# A nanobody against a PIN-like protein, mutation by mutation

We begin with a nanobody that lies across a largely helical face of its target, a bacterial DUF5615 family PIN-like protein, using framework residues as well as all three CDR loops.

Here is the target: MRFLVDEQLPPALARYLSLAGHDAQHVSDIGLARAADSVVWREAMRIGAILVSKDEDFVSLVPSSQGQGRLIWMRTGNASRAAIIQTFEAALPQLLEALASGESIIEVNDGQSSS

And here is our starting binder: QVQLVESGGGMVQPGGSLRLSCAASGFTFRDYAMSWVRRAPGKGPEWVSDIDADEGDTYYADSVKGRFTISRDNAKNTLYLQMNSLKPEDTALYYCVKNDTGGLWPEFSWGQGTQVTVSS

Backbone model:
Amino acid sequence: MRFLVDEQLPPALARYLSLAGHDAQHVSDIGLARAADSVVWREAMRIGAILVSKDEDFVSLVPSSQGQGRLIWMRTGNASRAAIIQTFEAALPQLLEALASGESIIEVNDGQSSS
Amino acid sequence: QVQLVESGGGMVQPGGSLRLSCAASGFTFRDYAMSWVRRAPGKGPEWVSDIDADEGDTYYADSVKGRFTISRDNAKNTLYLQMNSLKPEDTALYYCVKNDTGGLWPEFSWGQGTQVTVSS
């Protein structure tokens, strides 16, 4: 699969995905660091990539993409960069299944539910 | 020409320690993120650890967190992996990997690997 990792997430996540056999880039690798959300979203759709982001603003863009845009929404709170990668690594099999089933928005939590 | 030469592997008992080194040449070492990847007998590659360019942040697979420490010496063009509390499941061929993500597609340069064997 192809992934585009947003600026708020570590570049190491893209490296992990690439070493796991996927096509993955971080926005800093393609000159889109500090780019507006609309630019990042448009680029993800242009290259057929699933956007990986912490930013809730992308959630509202998925319905208007006419089935082109896909989002992994990282809801990891204040997790460290290392903890974010560990959470993604643990969730990856389920993420791949959900994407294959046609889901356009997938939420990833840090696995801790405090109530 | 990119060259990555791993060393420091060997045989060790469970609970032991080893330090792997990777001598790098043919590129500006400090400008690139570096990884350790291992391949156990009969298995595909497994990401172990990663370090950002220029002594940036470090990252670890859950299976090695707290036992392994990645580091780099940019003056000596050398990547290290300190491995403590070794377990039989750590037995693998360990590769030093240069991450090149500046082009159209990510490219990885791999060393020849150094064998680590942990046997009881």

Every structure and every change in binding we discuss is computed, and none has been checked by experiment. Numbering runs sequentially along each chain and follows no antibody scheme.

Look first at target R15. Binder D50 and D52 form salt bridges with it, while A33 and N99 rest against it. Nearby, binder V37 and F108 meet target L19. Binder W47 and Y59 both touch target I85, and CDR3 reaches over to target Q25 and D29. This design is the current lead as we set out.

## N99T and P106Q

In CDR3, N99 rests against target R15, and P106 grazes target S18 and A24. The predicted consequence of this pair for complex formation is a gain, so both mutations are carried forward.

T99 lightly touches target R15 and L19, while Q106 has no steady partner. Elsewhere, binder D62 gains a backbone hydrogen bond to target E89, as binder Y59 and L104 release target P10 and Q25, respectively. Threonine's methyl group may suit the nearby leucine, or removing proline may relax the loop; we cannot separate the two.

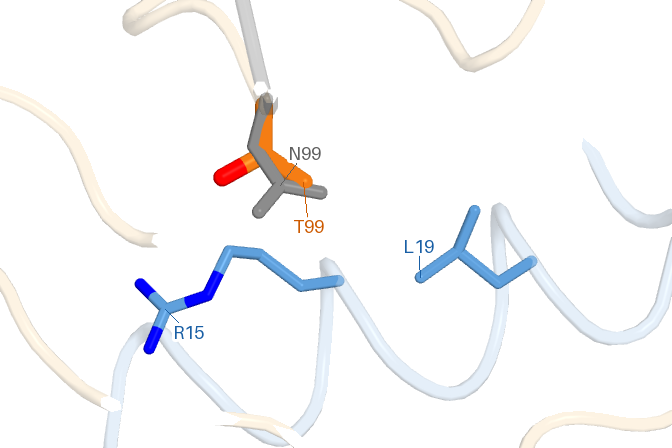
N99T beside target R15 and L19, with the old side chain gray, the new one orange and target residues blue. Each close-up shows one of several predicted models, with close polar atoms joined by dashes; some don't hold up in repeat predictions, and the text doesn't count them.

## E107K

Next we reverse the charge of E107, a CDR3 residue with no lasting target contact. The E107K variant is predicted to engage the target far less strongly than the current lead does.

No reliable pose emerges, and direct contacts don't explain why. Perhaps the glutamate helps shape the loop or balance its charge.

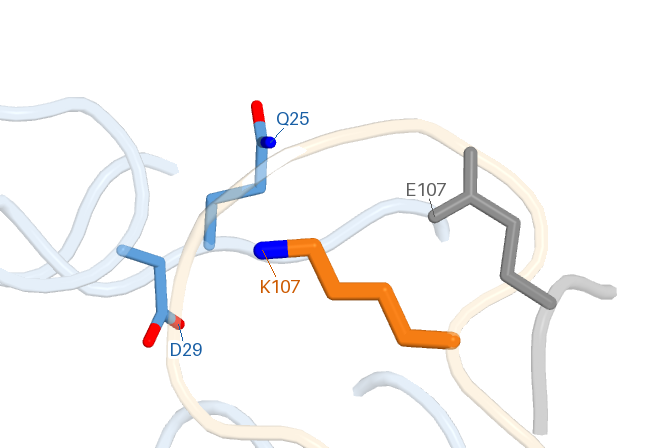
E107K overlaid on the earlier pose, with target Q25 and D29.

## Y59E and G102N

Y59, in CDR2, nestles among target A12, R81, A82 and I85, while G102, in CDR3, makes a backbone hydrogen bond to target D29. With these mutations, the modelled interaction is severely undermined.

The binder cannot be placed with confidence. Trading an aromatic ring for a charge on a largely nonpolar patch seems costly, though G102N may contribute.

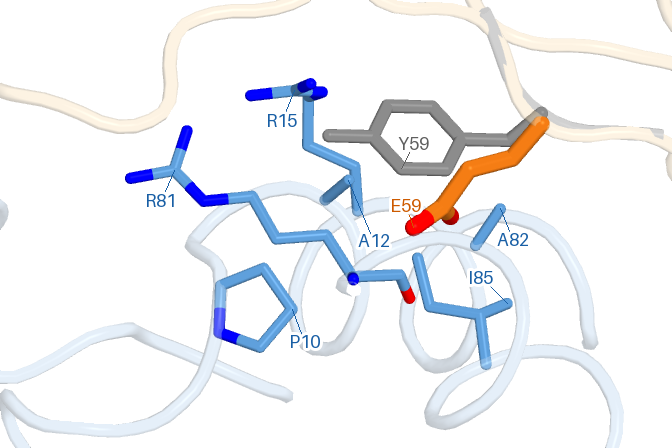
Y59E overlaid on the earlier pose, among target A12, R81, A82 and I85.

## D57G and G103E

In the current lead, CDR2's D57 only brushes target R81, and CDR3's G103 brushes target A24 and Q25. Versus that lead, this variant is expected to bind far worse.

We have no trustworthy pose to inspect. Removing an acid near target R81 could hurt, as could adding one to a loop that passes target D29.

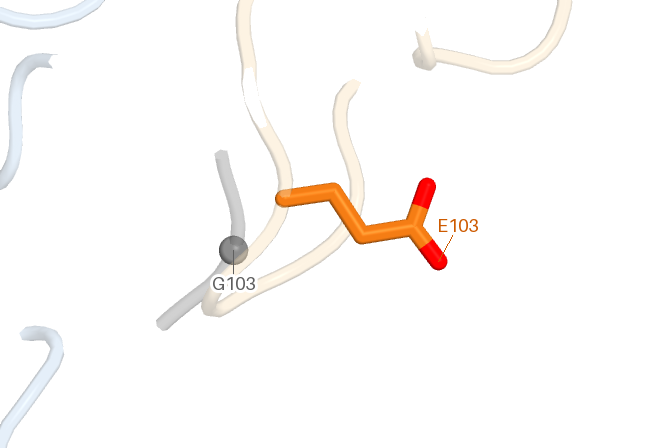
G103E overlaid on the earlier pose, with no target residue close enough to draw.

## A33Y and Y59E

Here we enlarge CDR1's A33, which sits against target R15, and again take Y59's ring from the patch around target I85. The computed effect on binding is strongly unfavorable.

The placement is uncertain. Crowding at the arginine and lost aromatic packing are both plausible causes.

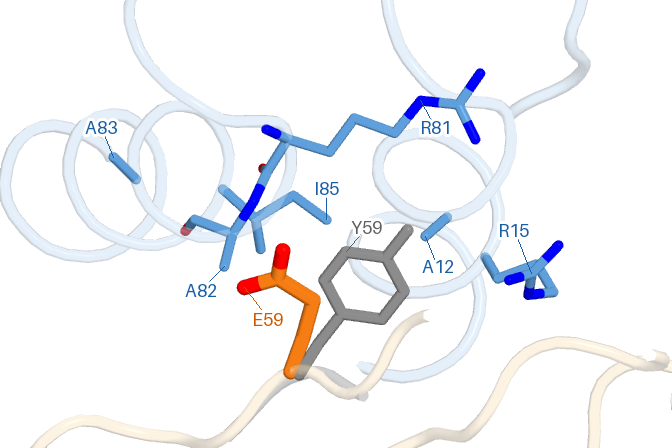
Y59E overlaid on the earlier pose, near target A12, R15, R81, A82 and I85.

## T99D and F108V

Both positions belong to CDR3: T99 skims target R15 and L19, and F108 covers target S18 and L19. In the prediction, these mutations leave the nanobody a much weaker binder.

It finds no convincing pose. Valine probably covers less of the leucine than phenylalanine does, and aspartate would bring a charge beside that greasy side chain. Either might be responsible.

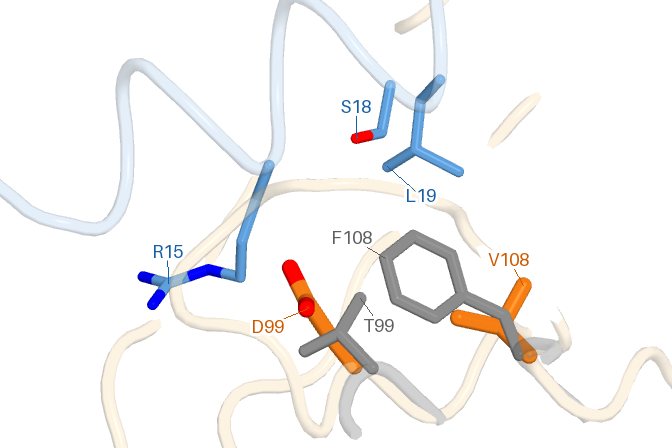
T99D and F108V overlaid on the earlier pose, with target R15, S18 and L19.

## D50E

Now take D50, in CDR2, which forms a salt bridge with target R15. Glutamate keeps the charge and adds one methylene. The predicted result for complex formation is a large loss.

Without a dependable pose we can only infer, but charge alone seems insufficient: the longer acid may not fit against the arginine.

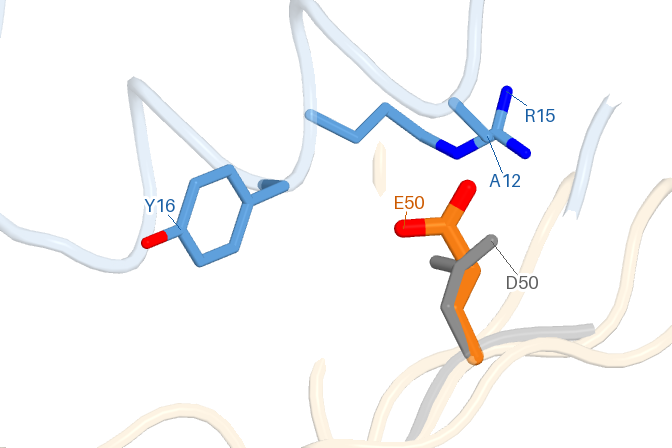
D50E overlaid on the earlier pose, with target A12, R15 and Y16.

## W105H

In the current lead, CDR3's W105 leans on target S18. The histidine variant engages the target more strongly in the model, and becomes the current lead.

Yet H105 holds no steady contact in this structure, so the contacts don't account for the gain. A smaller, more polar ring may be easier to accommodate at the interface's edge.

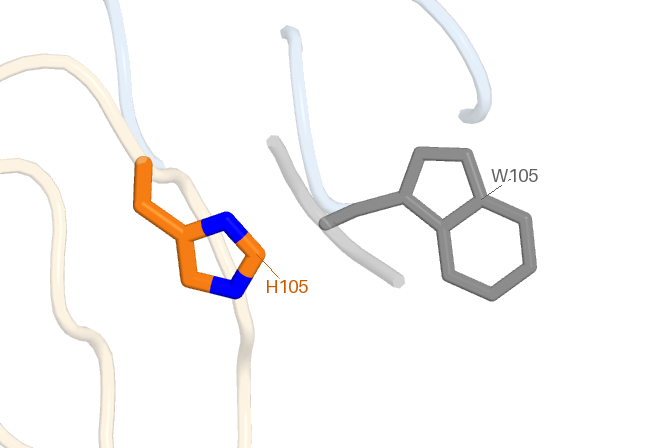
W105H with the old binder overlaid on the new pose and no target residue within drawing range.

## S35T and F108R

S35, in CDR1, just reaches target L19, while binder F108 lies over target S18 and L19. Due to this pair, the predicted interaction is badly weakened.

There is no reliable placement. Putting a charge against the leucine is the natural suspect, although S35T is not tested separately.

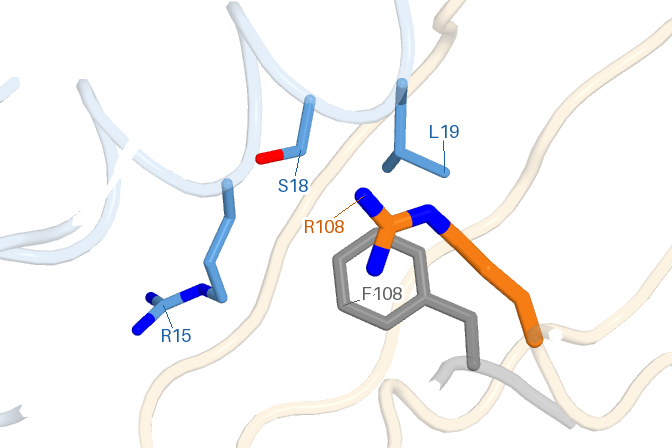
F108R overlaid on the earlier pose, with target R15, S18 and L19.

## Y59F and G103M

Binder Y59 sits on target A12, R81, A82 and I85, and binder G103 now shares a backbone-to-backbone hydrogen bond with target D29. Compared with the current lead, the double mutant is predicted to bind far worse.

F59 keeps the same packing partners, whereas M103 has no stable contact. The lost backbone bond may matter, but so may tyrosine's missing hydroxyl.

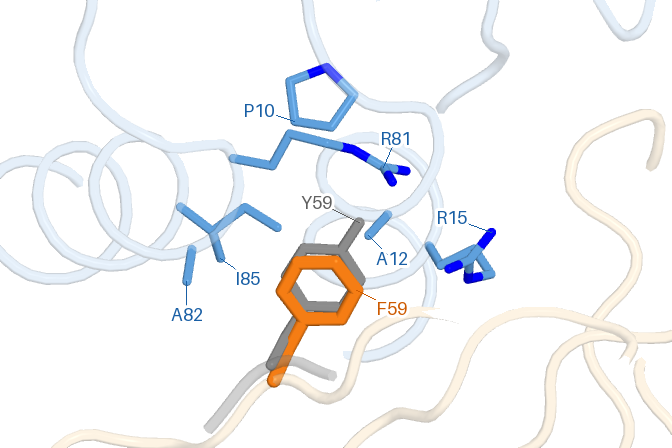
Y59F among target P10, A12, R15, R81, A82 and I85.

## D52E and G102R

CDR2's D52 pairs with target R15, and CDR3's G102 at this point only grazes target D29. The computed effect on binding is favorable, and we carry both mutations forward.

E52 keeps the salt bridge. R102 lies against target D29 and makes a backbone hydrogen bond to target Q25. Binder T101 also gains a backbone bond to that glutamine, while binder W47 and V97 pick up target E89 and L19, respectively. Arginine beside an acid makes chemical sense, though this variant alone cannot assign the credit.

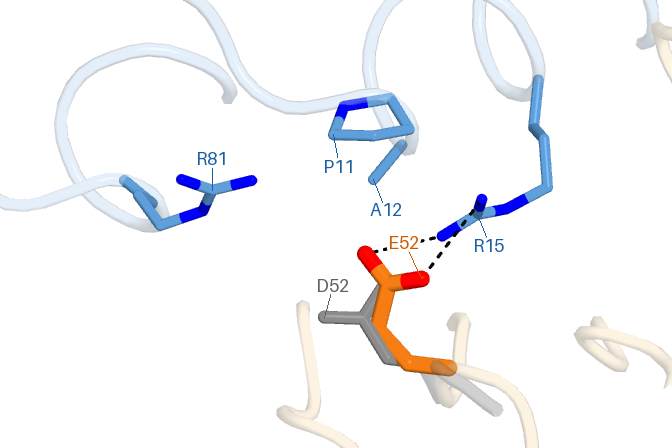
D52E with target P11, A12, R15 and R81.

## G103R

In the new lead, CDR3's G103 has no persistent target contact. G103R leaves the nanobody an about equally good binder by prediction, so we keep glycine.

R103 finds no partner either. Binder H105 gains a hydrogen bond to the backbone of target G21, while binder R102 loses its bond to target Q25, and these may offset each other. Apparently this loop can accept a large side chain here.

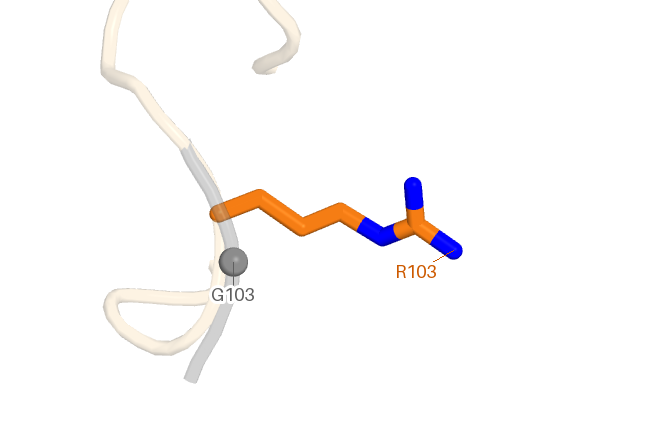
G103R, with no target residue near enough to show.

## S35R and D50E

Binder S35 lightly touches target L19, and binder D50 bridges to target R15. For complex formation, the predicted consequence is a heavy loss.

The binder adopts a different pose. R35 forms a salt bridge with target E43, hydrogen-bonds to the backbone of target I30 and touches target G31 and L32, while E50 pairs with target R46. But each also sits near a like charge, R35 by target R46 and E50 by target E43. Likely the larger side chains fit the original site poorly, and the new contacts don't compensate.

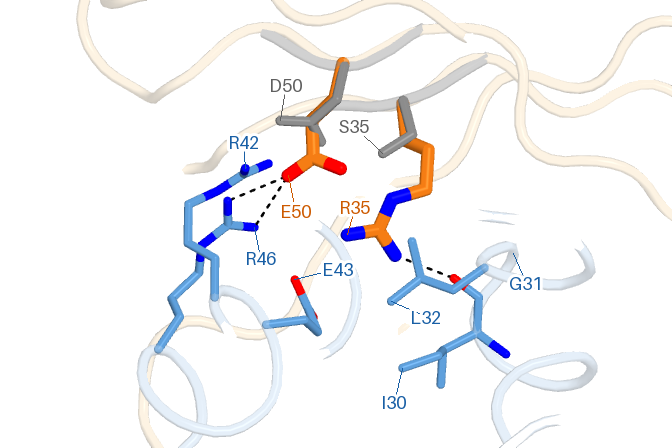
S35R and D50E with the old binder overlaid on the new pose, near target I30, G31, L32, E43 and R46.

## R102H

Binder R102 rests on target D29 and makes a backbone hydrogen bond to target Q25. The R102H variant is expected to engage the target much less strongly than the current lead.

H102 makes no lasting contact, and the interface shifts. Binder V97 and T99 leave target L19, and binder W47 leaves target E89, although other contacts form with target P10, R15 and Q25. Histidine, shorter and mostly neutral, probably cannot replace arginine beside the aspartate.

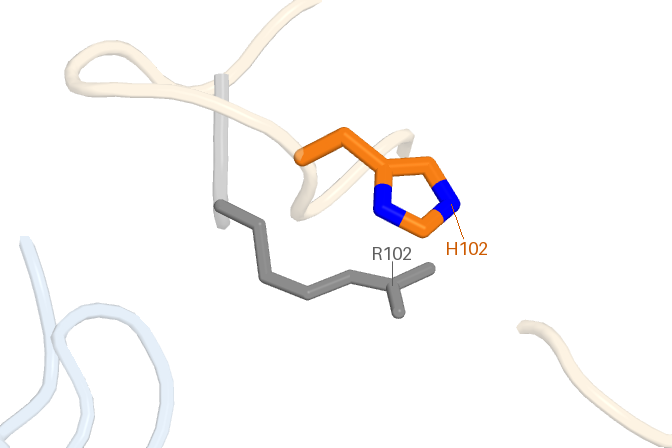
R102H with the old binder overlaid on the new pose and no target residue close enough to draw.

## V97E and R102H

Now that same replacement of R102, beside target Q25 and D29, joins a mutation of CDR3's V97, which touches target L19. With both, the computed interaction is greatly undermined.

No credible pose remains. R102H is already damaging alone, so we cannot tell what a charge beside the leucine adds.

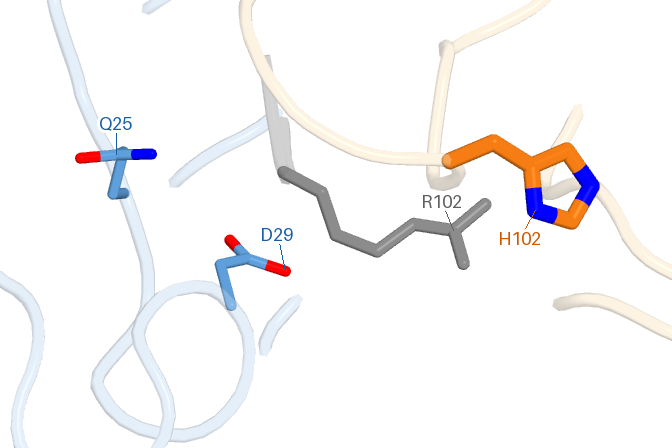
R102H overlaid on the earlier pose, with target Q25 and D29.

## A33Y

We return to CDR1's A33, against target R15, this time by itself. The predicted effect on binding is sharply unfavorable.

The pose is unresolved, plausibly because tyrosine has no room beside the arginine. Notice that A33Y could therefore explain the result of its pairing with Y59E.

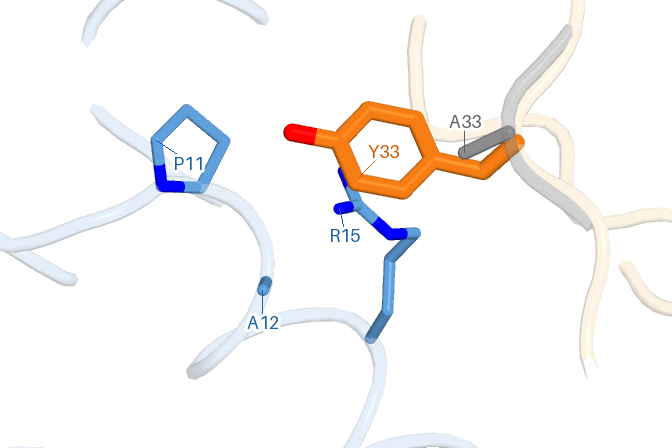
A33Y overlaid on the earlier pose, with target P11, A12 and R15.

## E52D

Binder E52 forms a salt bridge with target R15, and this mutation restores the original aspartate. E52D leaves the nanobody a stronger binder in the model, and we keep it.

The salt bridge persists, perhaps held with less flexibility by the shorter acid. We can also now infer that G102R supplies the gain seen when it arrives with D52E.

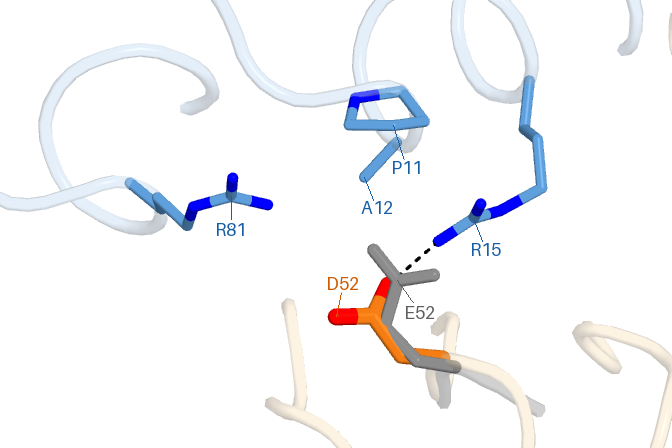
E52D with target P11, A12, R15 and R81.

## T58N

T58, in CDR2, makes glancing contact with target A82. Versus the current lead, T58N is predicted to bind about equally well, and threonine stays.

N58 touches the same alanine just as lightly, suggesting that either small polar residue serves.

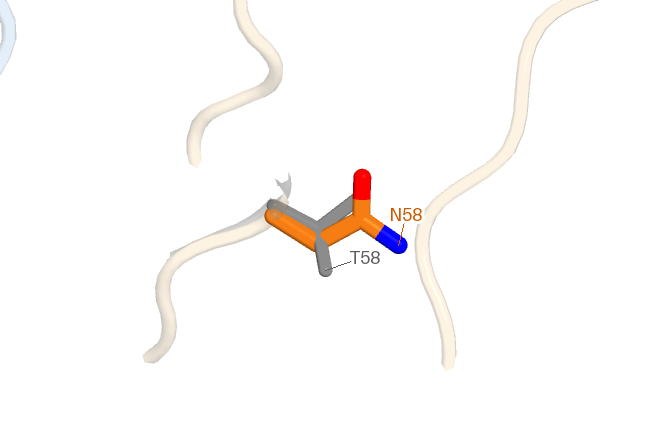
T58N, with no target residue within drawing range.

## The resulting design

The best design overall is the lead after E52D. It differs from the start by N99T, G102R, W105H and P106Q, all in CDR3, and is predicted to bind far better, with a confidently modelled interface.

Here is its sequence: QVQLVESGGGMVQPGGSLRLSCAASGFTFRDYAMSWVRRAPGKGPEWVSDIDADEGDTYYADSVKGRFTISRDNAKNTLYLQMNSLKPEDTALYYCVKTDTRGLHQEFSWGQGTQVTVSS

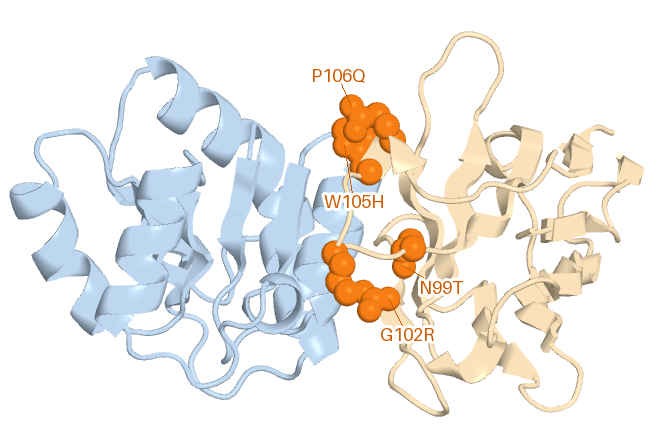
The whole final complex, with the target pale blue, the binder pale orange and side chains that differ from the start as orange spheres.

## What this target wants from a binder

Around target R15, the predictions favor short acids at binder positions 50 and 52 and a small residue at 33. Around target L19, they favor a largely nonpolar cover, supplied by binder V37, V97, T99 and F108. The aromatic rings of binder W47 and Y59 lie on the patch around target I85, with binder K65 and D62 hydrogen-bonding to target Q86 and E89 alongside.

At target Q25 and D29, the favored arrangement is arginine at binder position 102, next to the hydrogen-bonding T101. Histidine is preferred to tryptophan at 105, where in the final model it touches target S18 and G21 and hydrogen-bonds to target D23 and the backbone of target H22.

The predictions argue most clearly against a bulky ring at binder position 33, a longer acid at 50, histidine at 102 and lysine at 107. Replacing Y59 or F108, or putting charge beside target L19, also looks unfavorable, though that evidence comes only from paired mutations.